Client: Which surface of the target does this nanobody cover? The target is the plasmid stabilization system protein ParE, and both chains are numbered sequentially, with no antibody scheme.

Target: MYRISITAQAQAEADAAYAWMYEHISPIFAEKWYQQLFENIETLTRHPNRCPIASESHKFPVEIRELLYGRSKHSKHRILFTVADDVVQILYVRHTARDEEES

Starting nanobody: QVQLQESGGGLVQAGGSLRLTCALSERTLRGLNMGWFRQPPGKEREFVASLRARDGSTHYTDSVKGRFTISRDNAENTLYLQMNSLKTEDTAVYYCAATDPFSDVREDTIHYWGQGTQVTVSS

A model of the two together, with the target as the first chain:
Amino acid sequence: MYRISITAQAQAEADAAYAWMYEHISPIFAEKWYQQLFENIETLTRHPNRCPIASESHKFPVEIRELLYGRSKHSKHRILFTVADDVVQILYVRHTARDEEES
Amino acid sequence: QVQLQESGGGLVQAGGSLRLTCALSERTLRGLNMGWFRQPPGKEREFVASLRARDGSTHYTDSVKGRFTISRDNAENTLYLQMNSLKTEDTAVYYCAATDPFSDVREDTIHYWGQGTQVTVSS
């Protein structure tokens, strides 16, 4: 099984997403999204290679994979990570391009 | 943005008690592992206590076991440190700290620090 490491950047991005959903959707939605985010990240302790290589992986010095999380346009995010030895390092939590196009 | 705000510090006689409070602005504490650190005068910041978000388990440095209790009120989005039987050696600036739910509470894993509250224990 793999260990999870979350970068300060990824944590800050997760917290920013929570704050946005809290304000623009609802507190209950934001709470559930945040709890389920960590539940989804925990699934990467097993078989993280099931996730596809991210399209921007070539821009990084290491291979980057993505896990899609969320079921609505407002809450769909990409969890971007790399795997080194027995560690899955969570690098970013970012809105999908589709969600970023909403106004 | 996540901000941690400590309060409840002050001057107290040895043998007395204080309760420190850490408010997390605009967010719940449920998802984060939390803890308290302290910096005694002229010394490095040191671990005091931690609380794991997942199962509520707690850990304490040896010098405070049995005297200090860390706890959390999810409804108030607040972390507490109850300090009983205070000693002059407990004099320090106390910091609230938070990290992700997968990391142990250690100085090198902390993502968010409070600004600190002074606790002074007089004999």
């Amino acid at each position: 099984m793999y260990r999870i490491s979350i970068t300060a950047q990824a944590q800050a991005e997760a917290d920013a997403a929570y704050a946005w959903m809290y304000e623009h959707i609802s507190p209950i939605f934001a709470e559930k999204w945040y709890q389920q985010l960590f539940e989804n990240i925990e699934t990467l302790t097993r078989h993280p290679n099931r996730c596809p290589i991210a399209s921007e992986s070539h821009k990084f010095p290491v291979e980057i994979r993505e896990l899609l999380y969320g079921r609505s346009k407002h809450s769909k995010h990409r969890i971007l990570f790399t795997v080194a030895d027995d560690v899955v390092q969570i690098l970013y939590v970012r809105h999908t391009a589709r969600d970023e196009e909403e106004s | 943005q996540v901000q941690l705000q400590e309060s409840g510090g002050g001057l107290v006689q040895a043998g007395g008690s204080l309760r420190l409070t850490c408010a997390l602005s605009e967010r719940t504490l449920r998802g984060l592992n939390m803890g308290w650190f302290r910096q005694p005068p002229g010394k490095e910041r040191e671990f005091v206590a931690s609380l794991r978000a997942r199962d509520g388990s707690t850990h304490y440095t040896d010098s405070v076991k049995g005297r200090f209790t860390i706890s959390r009120d999810n409804a108030e989005n607040t972390l507490y440190l109850q300090m009983n039987s205070l000693k002059t050696e407990d004099t320090a600036v106390y910091y609230c700290a938070a990290t992700d739910p997968f990391s142990d509470v250690r100085e090198d894993t902390i993502h968010y620090w409070g600004q600190g509250t002074q606790v002074t224990v007089s004999s």

Consultant: It covers a strand and the adjoining helices. The target offers a hydrophobic patch of Ile4, Ile6, Phe38 and Ile41, with polar Gln11, Asp15 and Glu42 nearby. All structures and binding effects here are computed, not measured. Each mutant is compared with the reference, the best design so far.

Client: What about p.Leu29Gly/p.Leu32Tyr/p.His111Tyr? In the binder's CDR1, Leu29 makes no steady contact and Leu32 grazes target Gln11 and Tyr34. Its CDR3 His111 hydrogen-bonds to the target's Ile6 backbone and lies against Ala8 and Gln11.

Consultant: This mutant is predicted to bind far worse. No reliable pose emerges, so the loss cannot be traced to one edit.

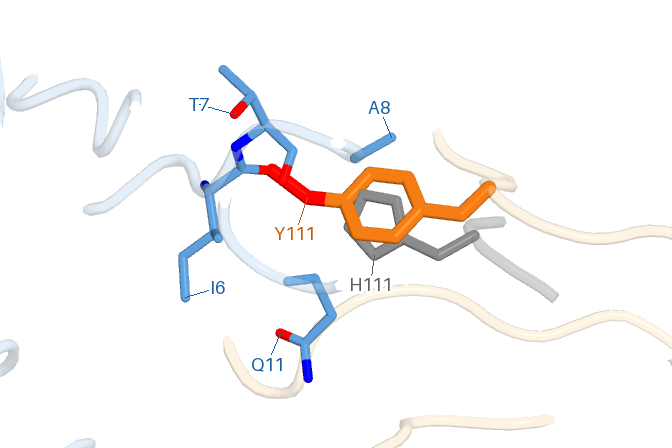
The binder's p.His111Tyr edit beside target Ile6, Thr7, Ala8 and Gln11, with the old side chain gray, the new one orange and target residues blue. Throughout, dashed lines are the polar contacts of just the one model drawn; the text follows the consensus of the predictions, so the two can differ.

Client: And p.Leu29Gly/p.Gly31Trp/p.Leu32Tyr? Binder Gly31, also in CDR1, only brushes target Tyr34 and Phe38.

Consultant: These edits are expected to enhance affinity, and all three enter the reference. Trp31 rests against target Tyr34, Gln35 and Phe38, while Tyr32 meets Gln11 and hydrogen-bonds to Asp15. Gly29 makes no steady contact. Binder Thr28 gains a hydrogen bond to target Asp15, though Val2, His111 and Tyr112 each lose some packing. The larger rings probably cover surface left bare before, but the credit is shared.

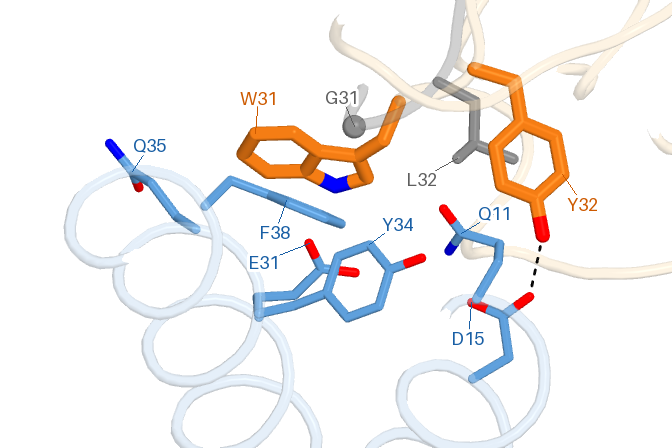
The p.Gly31Trp/p.Leu32Tyr edits with target Gln11, Asp15, Tyr34, Gln35 and Phe38.

Client: How does p.Thr28Asn/p.Trp31Tyr/p.His111Tyr fare? Besides bonding to target Asp15, CDR1's Thr28 presses against it, Tyr18 and Tyr34. Trp31 covers the target's Phe38 area, and His111 now touches Thr7 and Ala8 while bonding to Ile6.

Consultant: Affinity is expected to be greatly reduced. Asn28 hydrogen-bonds to target Asp15 and Tyr34, and Tyr111 keeps the backbone bond. Tyr31 bonds to target Glu31 and still touches Tyr34, but leaves Gln35 and Phe38. That lost coverage may contribute, though the edits are not separated.

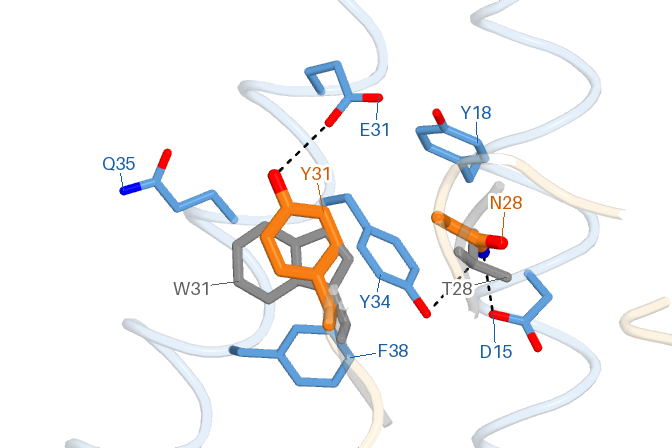
The p.Thr28Asn/p.Trp31Tyr edits with target Asp15, Tyr18, Glu31, Tyr34 and Phe38.

Client: What of p.Thr28Asn alone, at that site among target Asp15, Tyr18 and Tyr34?

Consultant: It is predicted to bind about as well, so the reference stands. Asparagine keeps the bond to target Asp15 and adds one to Tyr34, while small contacts elsewhere come and go. Either small polar residue seems to suit, which points to the other two edits for the previous loss.

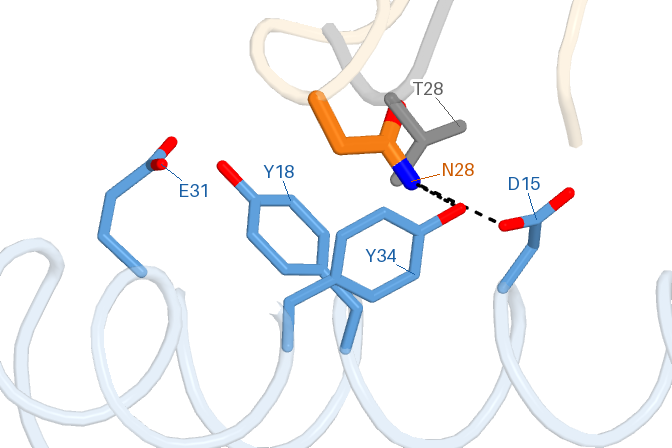
The p.Thr28Asn edit with target Asp15, Tyr18, Glu31 and Tyr34.

Client: Take p.Tyr32Val/p.Arg54Phe/p.Pro101Arg. Binder Tyr32 engages target Gln11 and Asp15, Arg54 in CDR2 forms a salt bridge with target Glu42, and Pro101 in CDR3 leans on target Phe38.

Consultant: The mutant is predicted to bind worse. Val32 hardly reaches target Gln11, Phe54 has no steady partner, and Arg101 still meets Phe38. Losing two polar links to acidic residues plausibly outweighs a new bond from binder Asp100 to the target's Ile6 backbone.

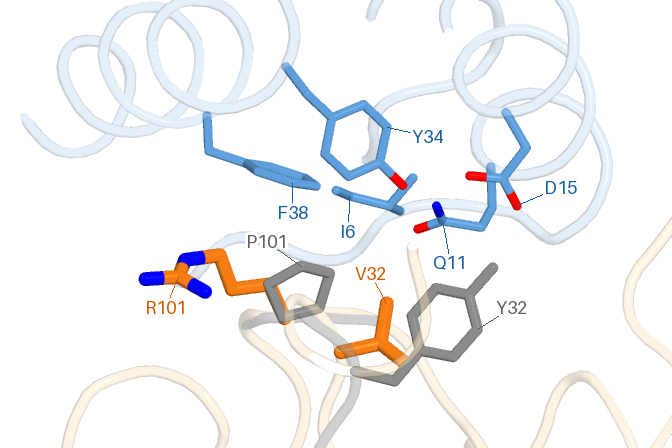
The p.Tyr32Val/p.Pro101Arg edits with target Ile6, Gln11, Asp15, Tyr34 and Phe38.

Client: And p.Thr28Ala, replacing the threonine that hydrogen-bonds to target Asp15?

Consultant: That is expected to reduce affinity. Alanine still touches target Tyr18 and Tyr34, but cannot make the bond. Binder Trp31 also slips off target Phe38 and Tyr32 off Gln11, although Tyr112 picks up a bond to Asp15. Since asparagine is tolerated, a hydrogen-bond donor at 28 probably helps seat CDR1.

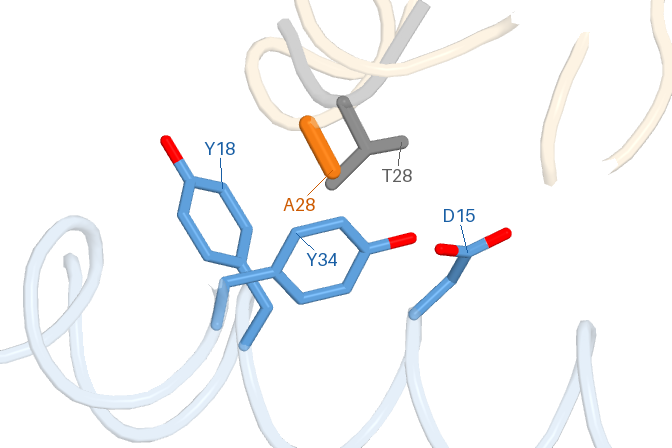
The p.Thr28Ala edit with target Asp15, Tyr18 and Tyr34.

Client: Consider p.Trp31Met/p.Asp100Gln/p.His111Tyr. Binder Trp31 covers target Tyr34, Gln35 and Phe38, while Asp100 and His111 in CDR3 both contact target Ile6.

Consultant: Here the prediction is much worse binding, with no dependable pose. Flexible methionine may be a poor substitute for tryptophan's broad ring, but Tyr111 is again present in a mutant that falls far behind.

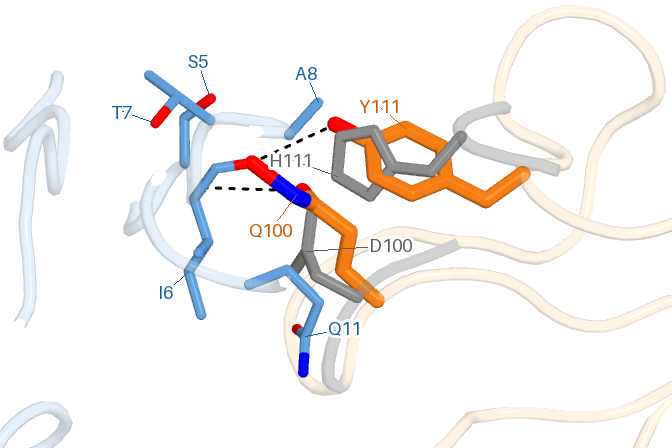
The p.Asp100Gln/p.His111Tyr edits with target Ser5, Ile6, Thr7, Ala8 and Gln11.

Client: What happens with p.Tyr32His/p.Phe102Asn/p.Ser103Glu? Binder Tyr32 bonds to target Asp15. In CDR3, Phe102 nestles among target Ile4, Ile6, Phe38, Ile41 and Glu42, and Ser103 skims Ile4.

Consultant: They are expected to reduce affinity sharply, and the binder's placement becomes uncertain. Polar asparagine facing a hydrophobic patch is a likely cause, though it is not tested alone.

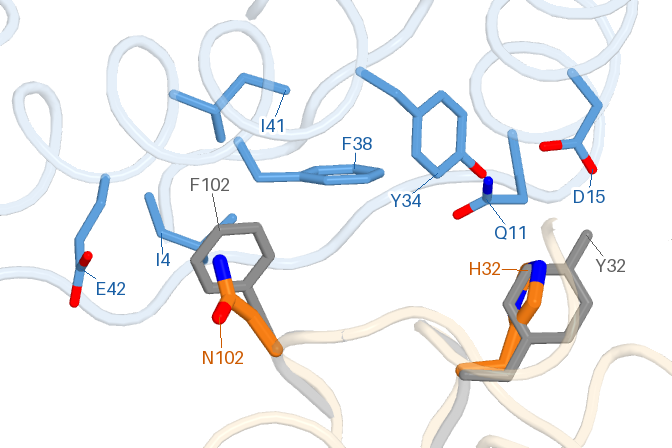
The p.Tyr32His/p.Phe102Asn edits, overlaid on the reference pose, with target Ile4, Asp15, Phe38 and Ile41.

Client: How about p.Thr28Leu/p.Trp31Ala/p.Asp100Trp? The old residues contact target Asp15, Phe38 and Ile6, respectively, among others.

Consultant: This one is predicted to bind far worse and yields no trustworthy complex. Leucine cannot donate a side-chain hydrogen bond, alanine gives up the ring, and tryptophan may crowd the target's strand. Any of these could matter.

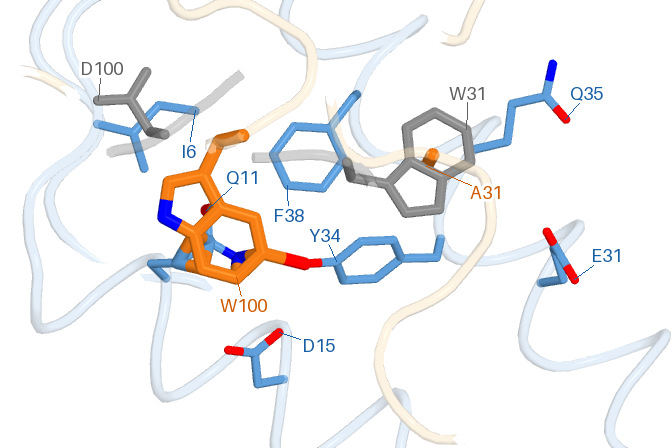
The p.Trp31Ala/p.Asp100Trp edits with target Ile6, Gln11, Tyr34, Gln35 and Phe38.

Client: And p.Tyr32Arg/p.Asp100Met/p.Phe102Met? Binder Tyr32 meets target Gln11 and Asp15, Asp100 touches Ile6, and Phe102 fills the hydrophobic patch.

Consultant: Much worse binding is predicted, without a settled pose. Arginine could in principle pair with target Asp15, and methionine is hydrophobic, but these flexible chains may lack the shape of the rings they replace.

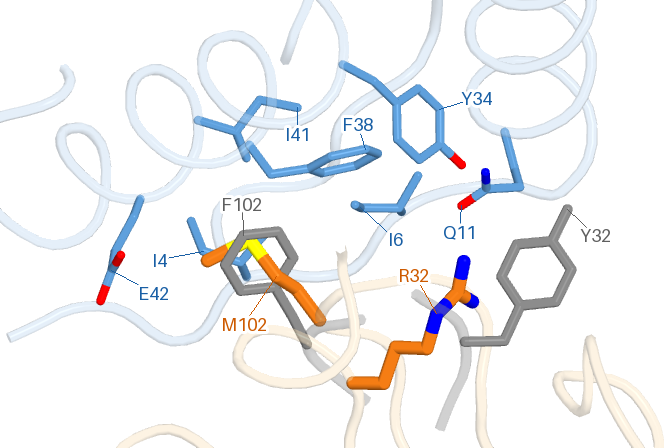
The p.Tyr32Arg/p.Phe102Met edits with target Ile4, Ile6, Gln11, Phe38 and Ile41.

Client: What does p.His111Asp do by itself? The histidine bonds to the target's Ile6 backbone and sits against Thr7 and Ala8.

Consultant: This single edit is expected to reduce affinity severely, leaving no credible pose. A short, negatively charged side chain probably cannot reproduce histidine's fit at the end of the target's strand.

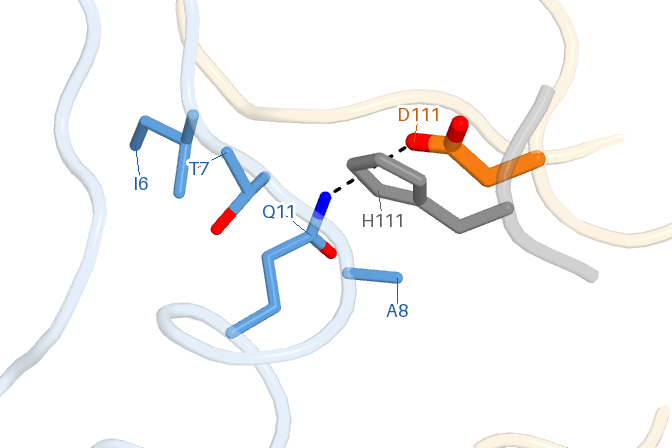
The p.His111Asp edit with target Ile6, Thr7, Ala8 and Gln11.

Client: And p.Asp100Glu, where the binder's aspartate rests on target Ile6?

Consultant: It is predicted to bind better and becomes the reference. Glutamate touches target Ser5 as well as Ile6, and hydrogen-bonds to the Ile6 backbone. Its extra methylene may make the strand easier to reach in this setting.

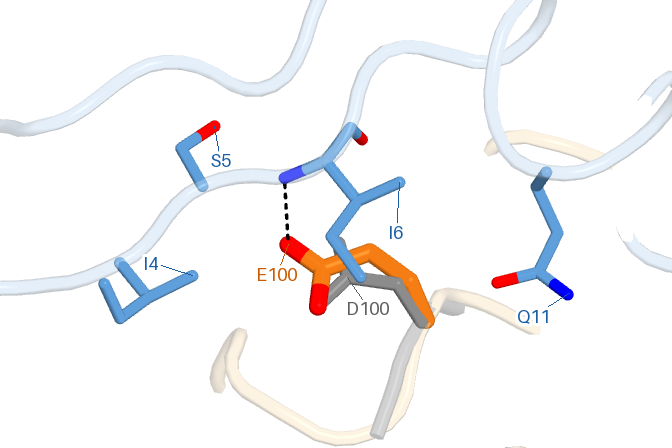
The p.Asp100Glu edit with target Ile4, Ser5, Ile6 and Gln11.

Client: What about p.Thr28Met/p.Trp31Tyr/p.Phe102Asp? Binder Thr28 bonds to target Asp15, while Trp31 and Phe102 both touch target Phe38.

Consultant: A large reduction in affinity is expected, and no convincing pose forms. Aspartate would put a negative charge against the target's isoleucines and near Glu42, which is probably costly, but both CDR1 edits could contribute.

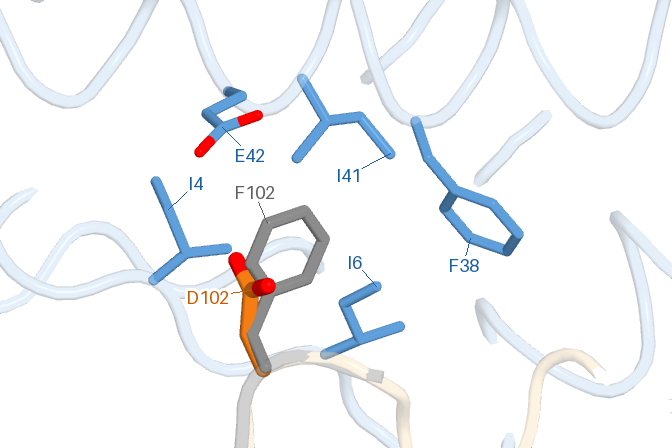
The p.Phe102Asp edit, overlaid on the reference pose, with target Ile4, Ile6, Phe38, Ile41 and Glu42.

Client: Take p.Arg27Ser/p.Tyr32Trp/p.Tyr112Asn. CDR1's Arg27 lies along target Tyr18 and Tyr22, hydrogen-bonding to the latter. Tyr32 bonds to target Asp15, and CDR3's Tyr112 only skims target Ala8, Gln11 and Ala12.

Consultant: The mutant is predicted to bind much worse, with its position unresolved. Serine may be too short for the target's tyrosines, and tryptophan lacks the hydroxyl that suits Asp15. Neither explanation is isolated.

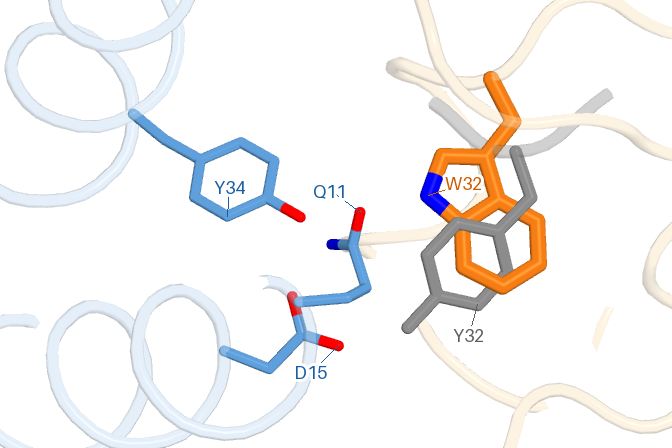
The p.Tyr32Trp edit with target Gln11, Asp15 and Tyr34.

Client: How does p.Thr28Trp/p.Ser103Leu/p.Tyr112Leu do? Binder Thr28 sits among target Asp15, Tyr18 and Tyr34. Ser103 now grazes target Ser5, and Tyr112 makes only light contact.

Consultant: Predicted binding is far worse, and no pose is reliable. Tryptophan may be too bulky for a site that accepts threonine and asparagine, though the leucines cannot be cleared.

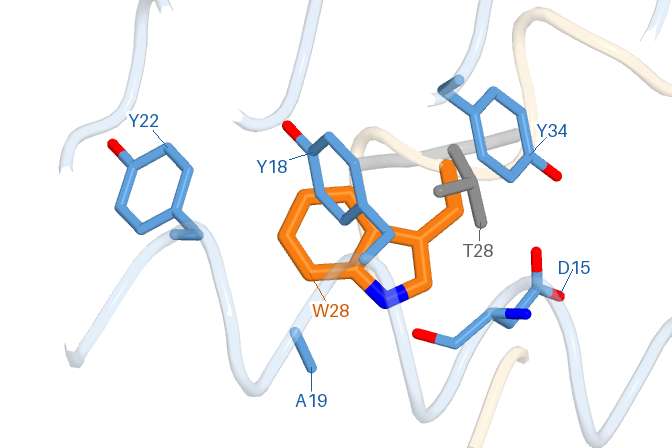
The p.Thr28Trp edit, overlaid on the reference pose, with target Asp15, Tyr18, Tyr22 and Tyr34.

Client: And p.Ser103Leu/p.His111Trp/p.Tyr112Met? Of these CDR3 residues, only His111 has firm contacts, with target Ile6, Thr7 and Ala8.

Consultant: These edits are expected to reduce affinity greatly, again without a dependable pose. Every replacement of His111 accompanies a large predicted loss, suggesting a particular fit, although only aspartate is tested alone.

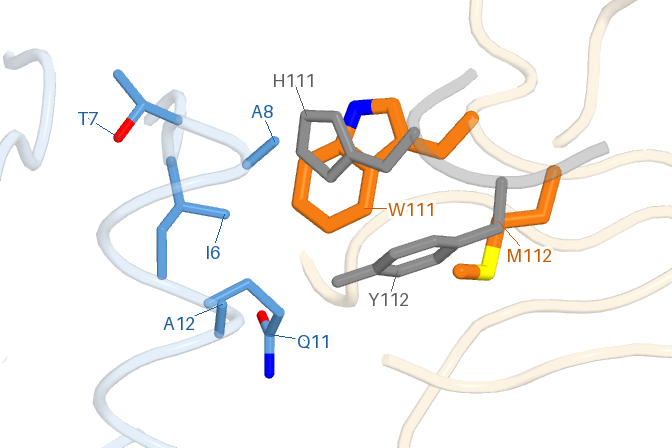
The p.His111Trp/p.Tyr112Met edits with target Ile6, Thr7, Ala8, Gln11 and Ala12.

Client: What of p.Asn33Ser/p.Glu100Asp/p.Ile110Val? Binder Asn33 in CDR1 and Ile110 in CDR3 have no steady target contact. Glu100 touches target Ser5 and Ile6 and bonds to the Ile6 backbone.

Consultant: This mutant is predicted to bind better, and all three edits are kept. Asp100 now makes the same contacts as glutamate, so the longer chain is not essential. Ser33 and Val110 stay off the target. Binder Trp31 gains a backbone hydrogen bond to target Gln11, and Pro101 reaches Ile6. However, His111 loses its backbone bond, and binder Glu26 approaches the like-charged target Asp15. The contacts do not clearly explain the gain, and the smaller side chains may simply let the loops settle differently.

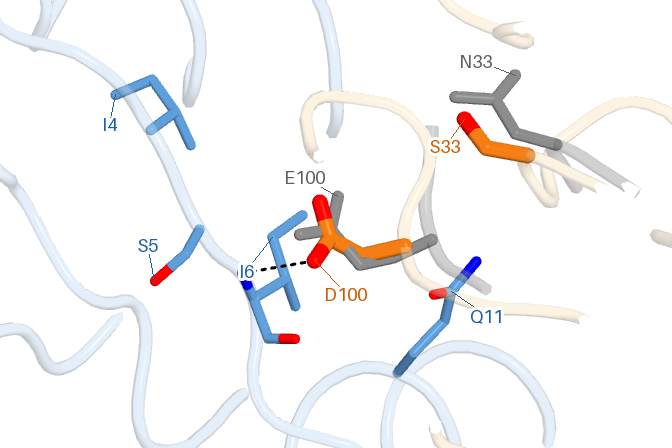
The p.Asn33Ser/p.Glu100Asp edits with target Ile4, Ser5, Ile6 and Gln11.

Client: Which design is best overall?

Consultant: That last mutant, which differs from the start by p.Leu29Gly/p.Gly31Trp/p.Leu32Tyr/p.Asn33Ser/p.Ile110Val. It is predicted to bind far better than the starting nanobody, with a confidently modelled interface.

Final nanobody: QVQLQESGGGLVQAGGSLRLTCALSERTGRWYSMGWFRQPPGKEREFVASLRARDGSTHYTDSVKGRFTISRDNAENTLYLQMNSLKTEDTAVYYCAATDPFSDVREDTVHYWGQGTQVTVSS

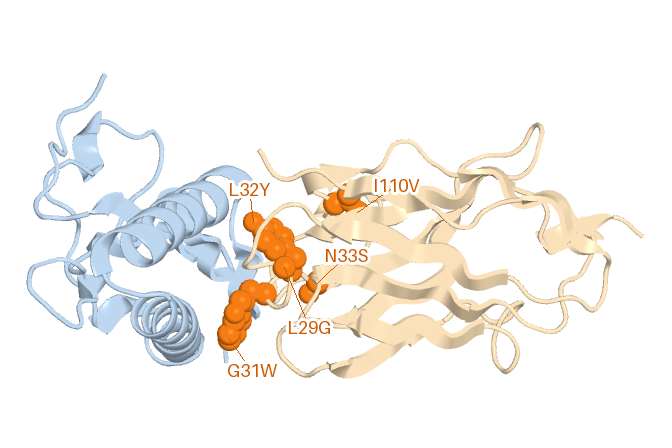
The whole final complex, with the target pale blue, the binder pale orange and side chains that differ from the start as orange spheres.

Client: So what does this target want from a binder?

Consultant: The predictions favor aromatic cover for its hydrophobic surface: binder Phe102 among target Ile4, Ile6, Phe38 and Ile41, with Pro101 alongside, and Trp31 across target Tyr34, Gln35 and Phe38. Target Asp15 is best met by hydrogen-bond donors, namely Tyr32 and a small polar residue at 28, threonine or asparagine. Binder Arg27 lies along target Tyr18 and Tyr22. At the target's strand, the predictions favor aspartate or glutamate at binder position 100, bonding to the Ile6 backbone, and histidine at 111 against Thr7 and Ala8.

The clearest things to avoid are alanine at binder position 28 and aspartate at 111. The predictions also disfavor bulky residues at 28, large rings at 111, and replacing Trp31, Tyr32 or Phe102, though that evidence comes only from combined edits.